An aspartate in an exposed loop, next to a glycine, marked out the binding site on the target, an Lrp/AsnC family transcriptional regulator from a Candidatus Bathyarchaeota archaeon. The binder was a 121-residue nanobody. All structures and binding outcomes were predicted by computation, and none was tested at the bench.

Target sequence: MVHAFILVKSAPGKDKAVEGEVSKVKGVKETHPVTGPYDLVAIVEVSELKEIGNLVREKIRVIDGVIETLTLICVSC

Starting nanobody: QVQLQESGGGLVQAGGSLRLSCAASRSDIDIYKVNWYRQPPGMQRELVATIFKSGGTYYADSVKGRFTISRDRARNTVYLQMNSLKPEDTGVYYCNAIILDRLIDEVLDYWGQGTQVTVSS

Backbone model:
């Protein structure tokens, strides 16, 4: 299994709606609101590395209210 | 194959206005969102404004109140109205779009070539 952390930045006032949509994405196991330059961390688990790129591009970045994402691939999970 | 073409850049005096356009080359696409980025001379590219499929918008603090992003859905064109321009707004402006290309049924990330904006004092 491949594990990743997707940091998500939301437009003002969209944090709750974005969290709700991200949590529904297949492969997203957990979501956690965070402080700092990003608003949400999504914990992702998929079978293959290429699925992370597809998930981010096709399922997360298309969500209304998402303005930026940063993908962190876990090297030791 | 989708291409984004920016236009409307140029030289303007401080306090002036410009309207940038970002036009998609095809009409058989669905645009999820459009971003405007800018790259000031010698600096990293930074997000300026976003318009979502819903019509909601986002602006960087540095441009809020001066810039307005809008969309003409019929022409698949997004505009950035830039008012009260300052020398620090100088840079290359890029449009970036998240698009469903219905020909290949894929969601892809597209970038324009950029348009130069120069604001002189």
């Amino acid at each position: 299994m491949v594990h990743a952390f997707i940091l998500v930045k939301s437009a003002p006032g969209k944090d709750k709606a974005v969290e709700g949509e991200v949590s529904k994405v297949k492969g997203v196991k957990e979501t956690h609101p965070v402080t700092g330059p990003y608003d949400l961390v999504a914990i992702v688990e998929v079978s293959e590395l290429k699925e992370i790129g597809n998930l981010v591009r096709e399922k997360i970045r298309v969500i209304d209210g998402v303005i930026e994402t940063l993908t962190l691939i876990c090297v030791s999970c | 194959q989708v291409q984004l073409q920016e236009s409307g850049g140029g030289l303007v005096q401080a306090g002036g206005s410009l309207r940038l356009s970002c036009a998609a080359s095809r009409s058989d696409i669905d645009i999820y969102k459009v971003n405007w980025y800018r790259q000031p001379p010698g600096m990293q590219r930074e997000l300026v404004a976003t318009i979502f499929k819903s019509g909601g918008t986002y602006y960087a603090d540095s441009v809020k109140g001066r810039f307005t992003i809008s969309r003409d859905r019929a022409r698949n064109t997004v505009y950035l109205q830039m008012n009260s321009l300052k020398p620090e707004d100088t840079g290359v402006y890029y449009c970036n779009a998240i698009i469903l290309d219905r020909l290949i049924d894929e969601v892809l990330d597209y970038w324009g070539q950029g348009t130069q904006v120069t604001v002189s004092s």

Numbering ran sequentially along each chain. That aspartate, D64, lay in the target's R61–V66 loop, flanked by a helix (N54, R57, E58), a strand (I67) and another loop (A11, P12). The nanobody approached with CDR1 (Y32, K33), CDR2 (F52, S54, Y58) and CDR3 (V107, D109). Each mutant carried substitutions in the nanobody and was compared with the parent, the best design up to that point.

## Mutant 1

I98Y/L108E altered CDR3, where I98 grazed target R61 and V62, and L108 grazed target R57. The mutant was predicted to bind more tightly and became the parent. Y98 lay against all three target residues, while E108 remained peripheral. The larger ring probably filled space that isoleucine left open, offsetting the loss of the nanobody's D109 salt bridge and some F52 packing, although neither substitution was tested alone.

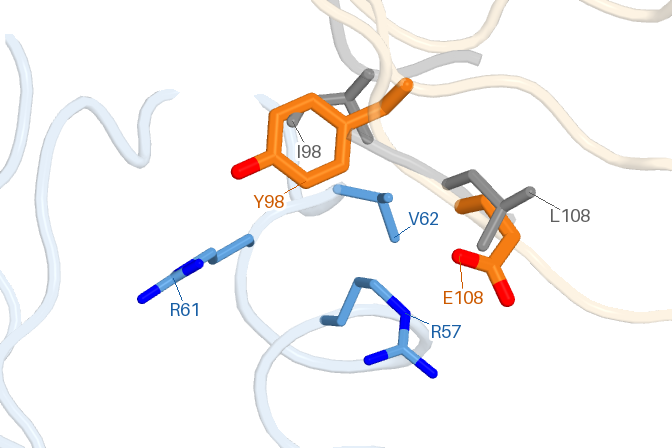
I98Y/L108E beside target R57, R61 and V62, with old side chains gray, new ones orange and target residues blue. These views use one predicted model apiece and draw its polar contacts as dashes; the description keeps to bonds found in a majority of the models.

## Mutant 2

In CDR2, F52L/K53S replaced a ring resting on target D64 and G65 and a lysine that brushed D64. Predicted binding was weaker. The nanobody repositioned, and S53 hydrogen-bonded to D64 in place of S54. L52 lost G65, suggesting that leucine covered the loop less well than a flat ring.

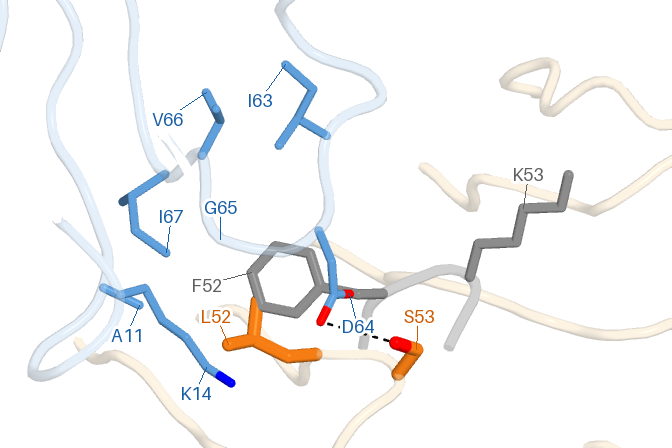
F52L/K53S near target D64, G65 and I67.

## Mutant 3

K53S/Y58H changed the same lysine and a CDR2 tyrosine spanning target A11, P12 and I67. The modelled interface deteriorated sharply. H58 retained only I67, and nanobody V107 lost its backbone bond to target R57. The smaller, more polar histidine probably left the hydrophobic patch underfilled.

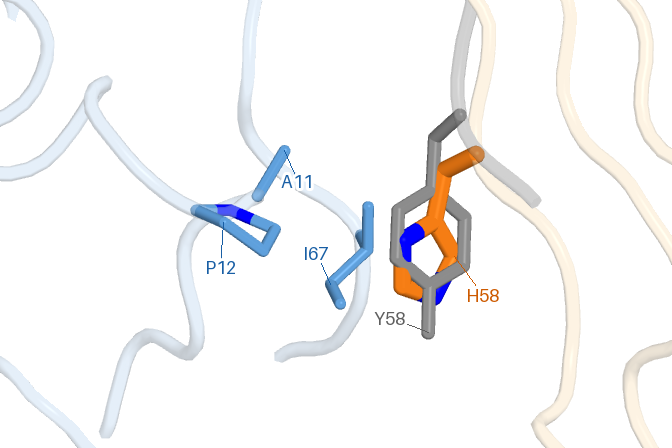
Y58H with target A11, P12 and I67.

## Mutant 4

Y32V/S54R/D109N affected contacts with target V62 (packing), D64 (hydrogen bonds) and R57 (marginal), respectively. This mutant was predicted to bind much more weakly. V32 and N109 kept their partners, but R54 scarcely reached D64. Despite its complementary charge, arginine may have been too long for this close approach.

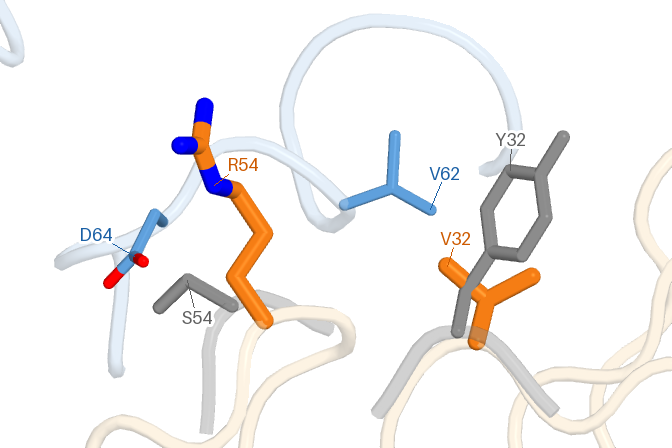
S54R and Y32V with target D64 and V62.

## Mutant 5

Y32N/F52H/E106H replaced the rings lying on target V62 and D64–G65, along with a CDR3 glutamate close to the like-charged target E58. It underperformed badly in silico. No reliable binding arrangement emerged, so making both ring positions more polar was only a possible cause.

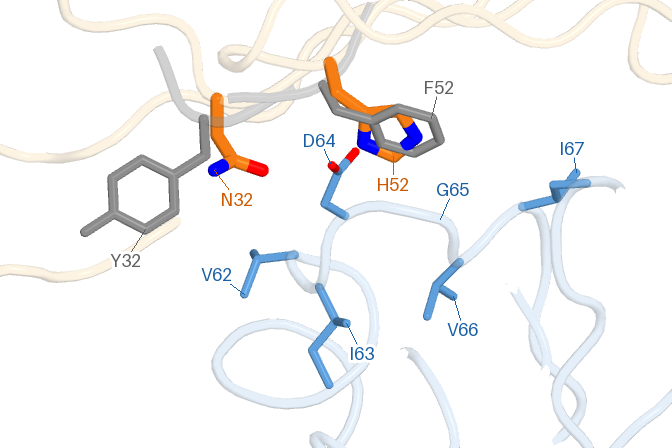
F52H and Y32N near target V62, D64 and G65.

## Mutant 6

S54G/V107L removed a hydroxyl bonded to target D64 and enlarged a residue that touched target E58 and bonded through its backbone to R57. Predicted binding was essentially unchanged, and the parent was retained. Both positions kept their backbone hydrogen bonds, and L107 still met E58, suggesting that the original side chains were not essential.

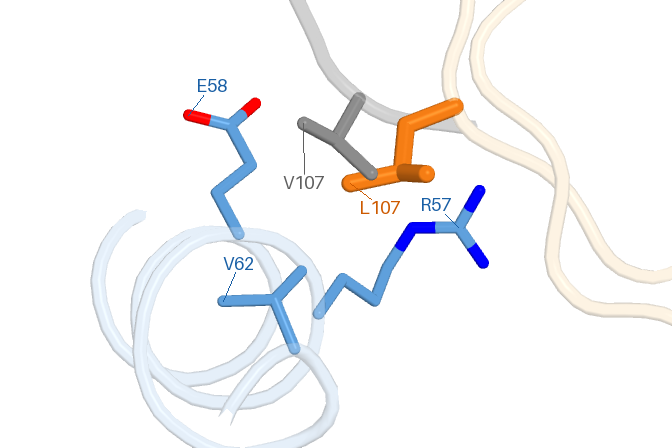
V107L with target R57, E58 and V62.

## Mutant 7

Y32F/F52I took the hydroxyl from the ring on target V62 and the ring itself from above D64 and G65. The pair was predicted to destabilize the complex severely. The binding mode was uncertain, though branched isoleucine may have been a poor substitute for a flat face.

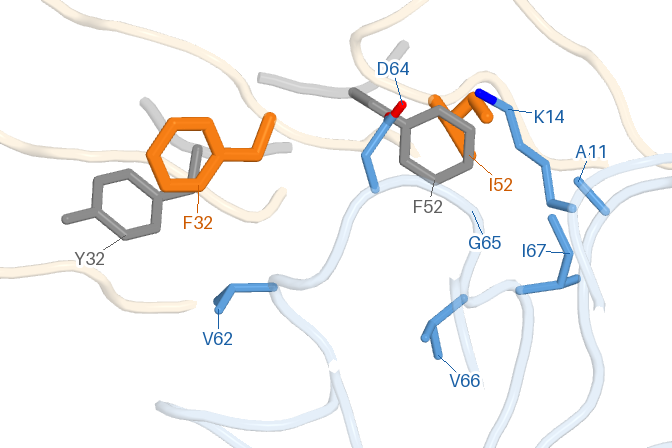
F52I and Y32F near target V62, D64 and G65.

## Mutant 8

F52M/E108L replaced the ring on target D64 and G65 and reversed the earlier substitution at the edge of target R57. Predicted binding was much weaker. M52 kept both partners and added I67, whereas L108 had no lasting contact and nanobody Y58 left target A11. These changes did not readily explain so large a drop.

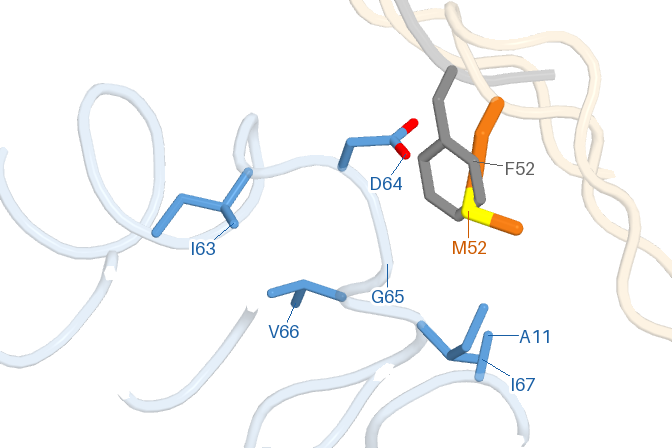
F52M with target D64, G65 and I67.

## Mutant 9

Y32V/F52L/S54G shrank the side chains holding target V62, D64 and G65. The modelled interface deteriorated greatly. The nanobody moved, G54 disengaged, L52 kept only G65, and nanobody Y58 lost target A11 and P12. Glycine at 54 had been tolerated earlier, which pointed to the missing rings or to the combination.

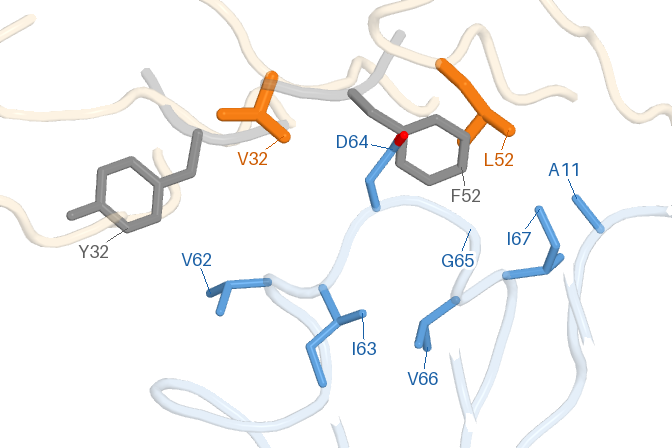
F52L and Y32V near target V62, D64 and G65.

## Mutant 10

S54A/Y58R/Y98F changed the serine bonded to target D64, the tyrosine over A11, P12 and I67, and the tyrosine against R57, R61 and V62. The mutant fell far short of its parent in silico and could not be placed with confidence. A charge on the hydrophobic patch was one plausible liability.

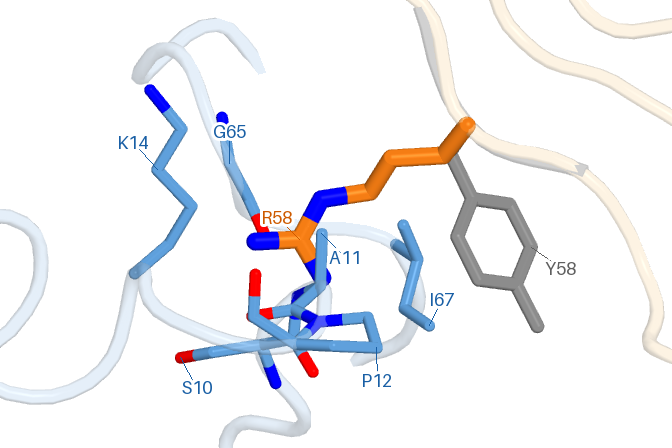
Y58R, with the mutant overlaid on the parent's pose, near target A11, P12 and I67.

## Mutant 11

G56S/E106R changed a CDR2 glycine without stable target contacts and the glutamate beside target E58. Predicted binding was stronger, and this mutant became the parent. S56 hydrogen-bonded to target D64, though nanobody S54 lost its backbone bond there. R106 formed a salt bridge with E58 despite lying near target R57. The added donor and the relief of acid–acid repulsion could each have helped.

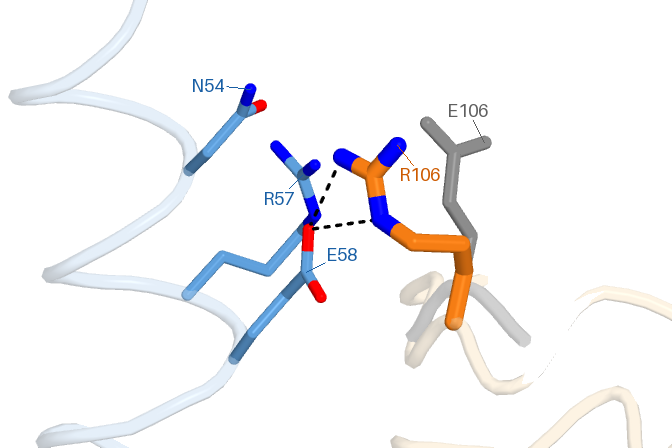
E106R with target N54, R57 and E58.

## Mutant 12

D30T/F52Y/L100G combined two positions lacking persistent contacts, in CDR1 and CDR3, with the ring now covering target D64–V66. It outperformed the parent in silico and replaced it. Y52 extended to target I63 and hydrogen-bonded to the V66 backbone, while nanobody R106 and V107 gained contacts with the target helix. Keeping the ring while adding a hydroxyl was the likeliest benefit, although T30 and G100, still unengaged, might have acted indirectly.

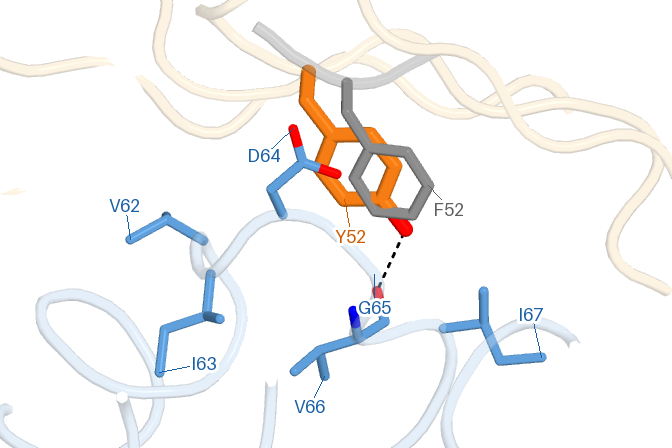
F52Y along target I63, D64, G65 and V66.

## Mutant 13

Y98L/R106K replaced a tyrosine covering target R57, R61 and V62, by now hydrogen-bonded to R61, and the arginine against N54 and E58. The mutant was predicted to bind far more weakly. L98 lost R57 and the hydrogen bond, and K106 made no salt bridge. The shorter reach of both side chains probably loosened CDR3 from the helix.

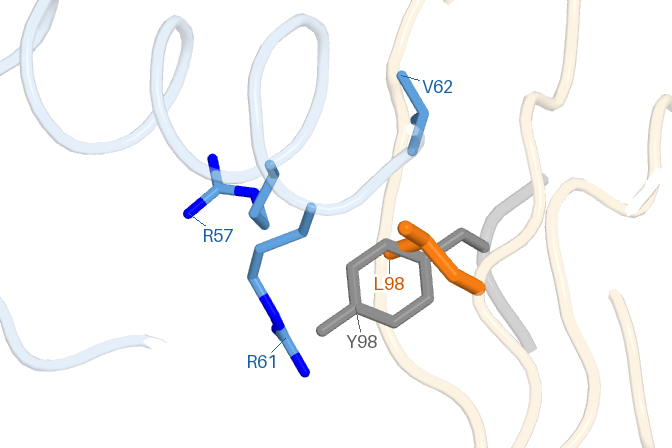
Y98L with target R57, R61 and V62.

## Mutant 14

Y58H/R106S/V107G reduced the side chains on the target's A11/P12/I67 patch and on its helix at N54 and E58. The modelled interface deteriorated drastically, and no dependable placement was found. Trimming both flanks at once may have left too little support.

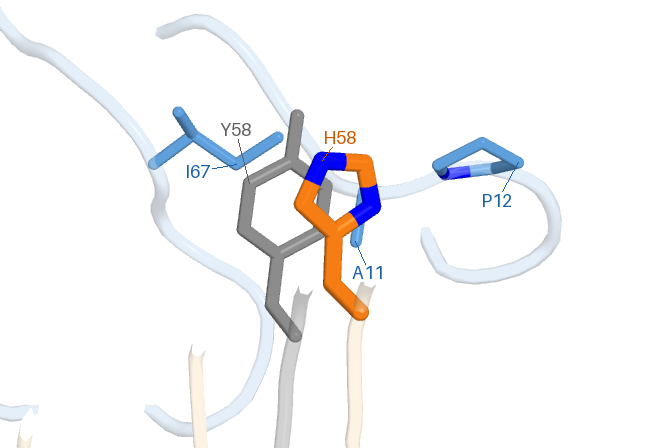
Y58H near target A11, P12 and I67.

## Mutant 15

K33M/R106N removed a lysine bonded to the backbone of target R61 and V66, and the arginine paired with E58. Predicted binding held about level, so the parent stayed. M33 nestled against target R61 and V62, while N106 only skimmed the helix. New packing may have compensated for the lost polar bonds; evidently the E58 salt bridge was not indispensable in the model.

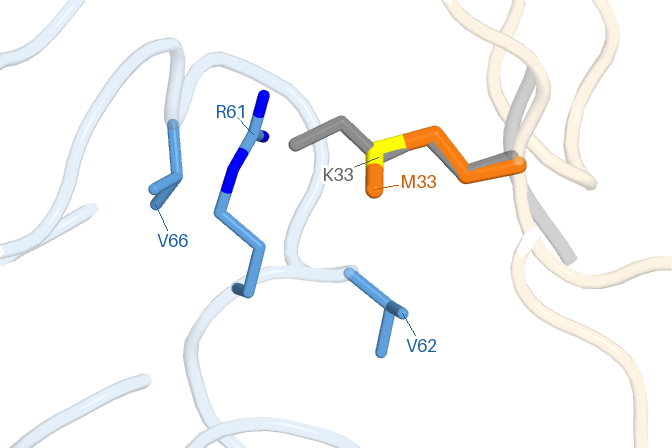
K33M with target R61, V62 and V66.

## Mutant 16

Y52M/V107A replaced the ring along target I63–V66 and the valine against E58, whose backbone bonded to R57 and E58. These substitutions were predicted to destabilize the complex markedly. M52 touched only target G65 and I67, A107 kept just its E58 backbone bond, and nanobody S56 released D64. New polar contacts elsewhere apparently could not make up for the reduced coverage.

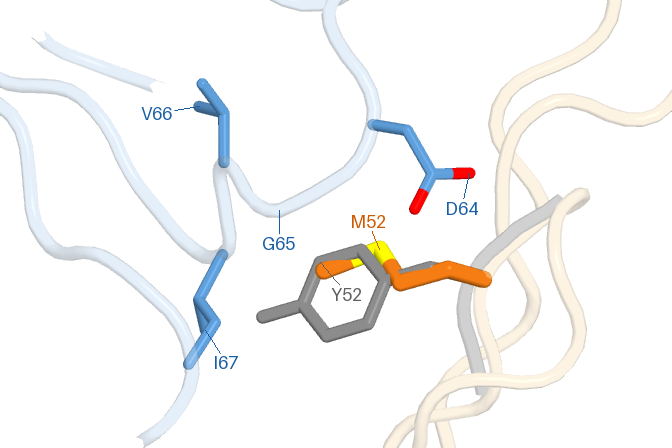
Y52M, with the parent overlaid on the new pose, near target D64, G65, V66 and I67.

## Mutant 17

K33W/Y98I/E108Q changed the lysine bonded to target R61 and V66, the tyrosine on R57, R61 and V62, and a glutamate now salt-bridged to R57. Predicted binding was far weaker, with no trustworthy geometry. Crowding by tryptophan, loss of the tyrosine and loss of the charge were all possible causes.

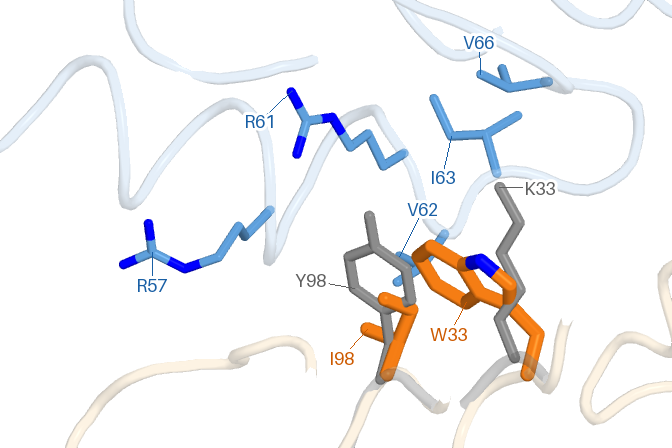
K33W/Y98I, with the mutant overlaid on the parent's pose, near target R57, R61, V62 and V66.

## The resulting design

Mutant 12 was the best overall, carrying D30T/F52Y/G56S/I98Y/L100G/E106R/L108E. Its interface was modelled with confidence, and it was predicted to bind far more tightly than the starting nanobody.

Final nanobody: QVQLQESGGGLVQAGGSLRLSCAASRSDITIYKVNWYRQPPGMQRELVATIYKSGSTYYADSVKGRFTISRDRARNTVYLQMNSLKPEDTGVYYCNAYIGDRLIDRVEDYWGQGTQVTVSS

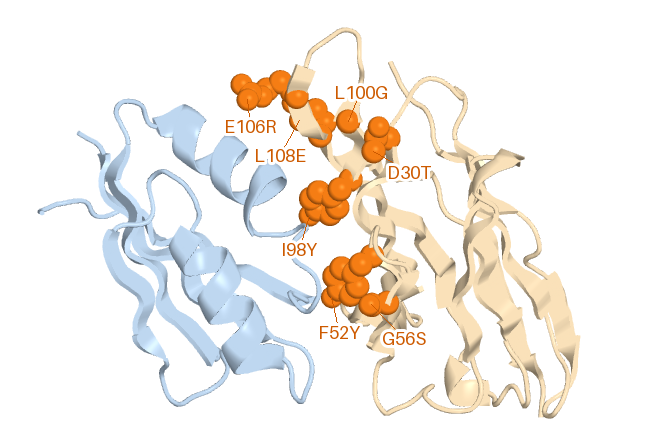
The final complex, with the target pale blue, the nanobody pale orange and side chains that differ from the start as orange spheres.

## What the predictions favored

The predictions favored an interface carried by nanobody tyrosines: Y52 along target I63–V66, Y58 on A11, P12 and I67, Y98 across R57, R61 and V62, and Y32 on V62. Every mutant that replaced one of these rings with a smaller, aliphatic or charged side chain underperformed, although always alongside other substitutions.

Around these rings, target D64 was suited by small hydrogen-bond donors at nanobody positions 54 and 56, and the target helix by valine or leucine at 107, with its backbone bonds intact. R106 and E108 complemented target E58 and R57, though asparagine at 106 was tolerated together with methionine at 33. The features to avoid, on these predictions, were loss of aromatic coverage, a bulky residue at 54, a very small one at 107, and probably an acid at 106 facing target E58.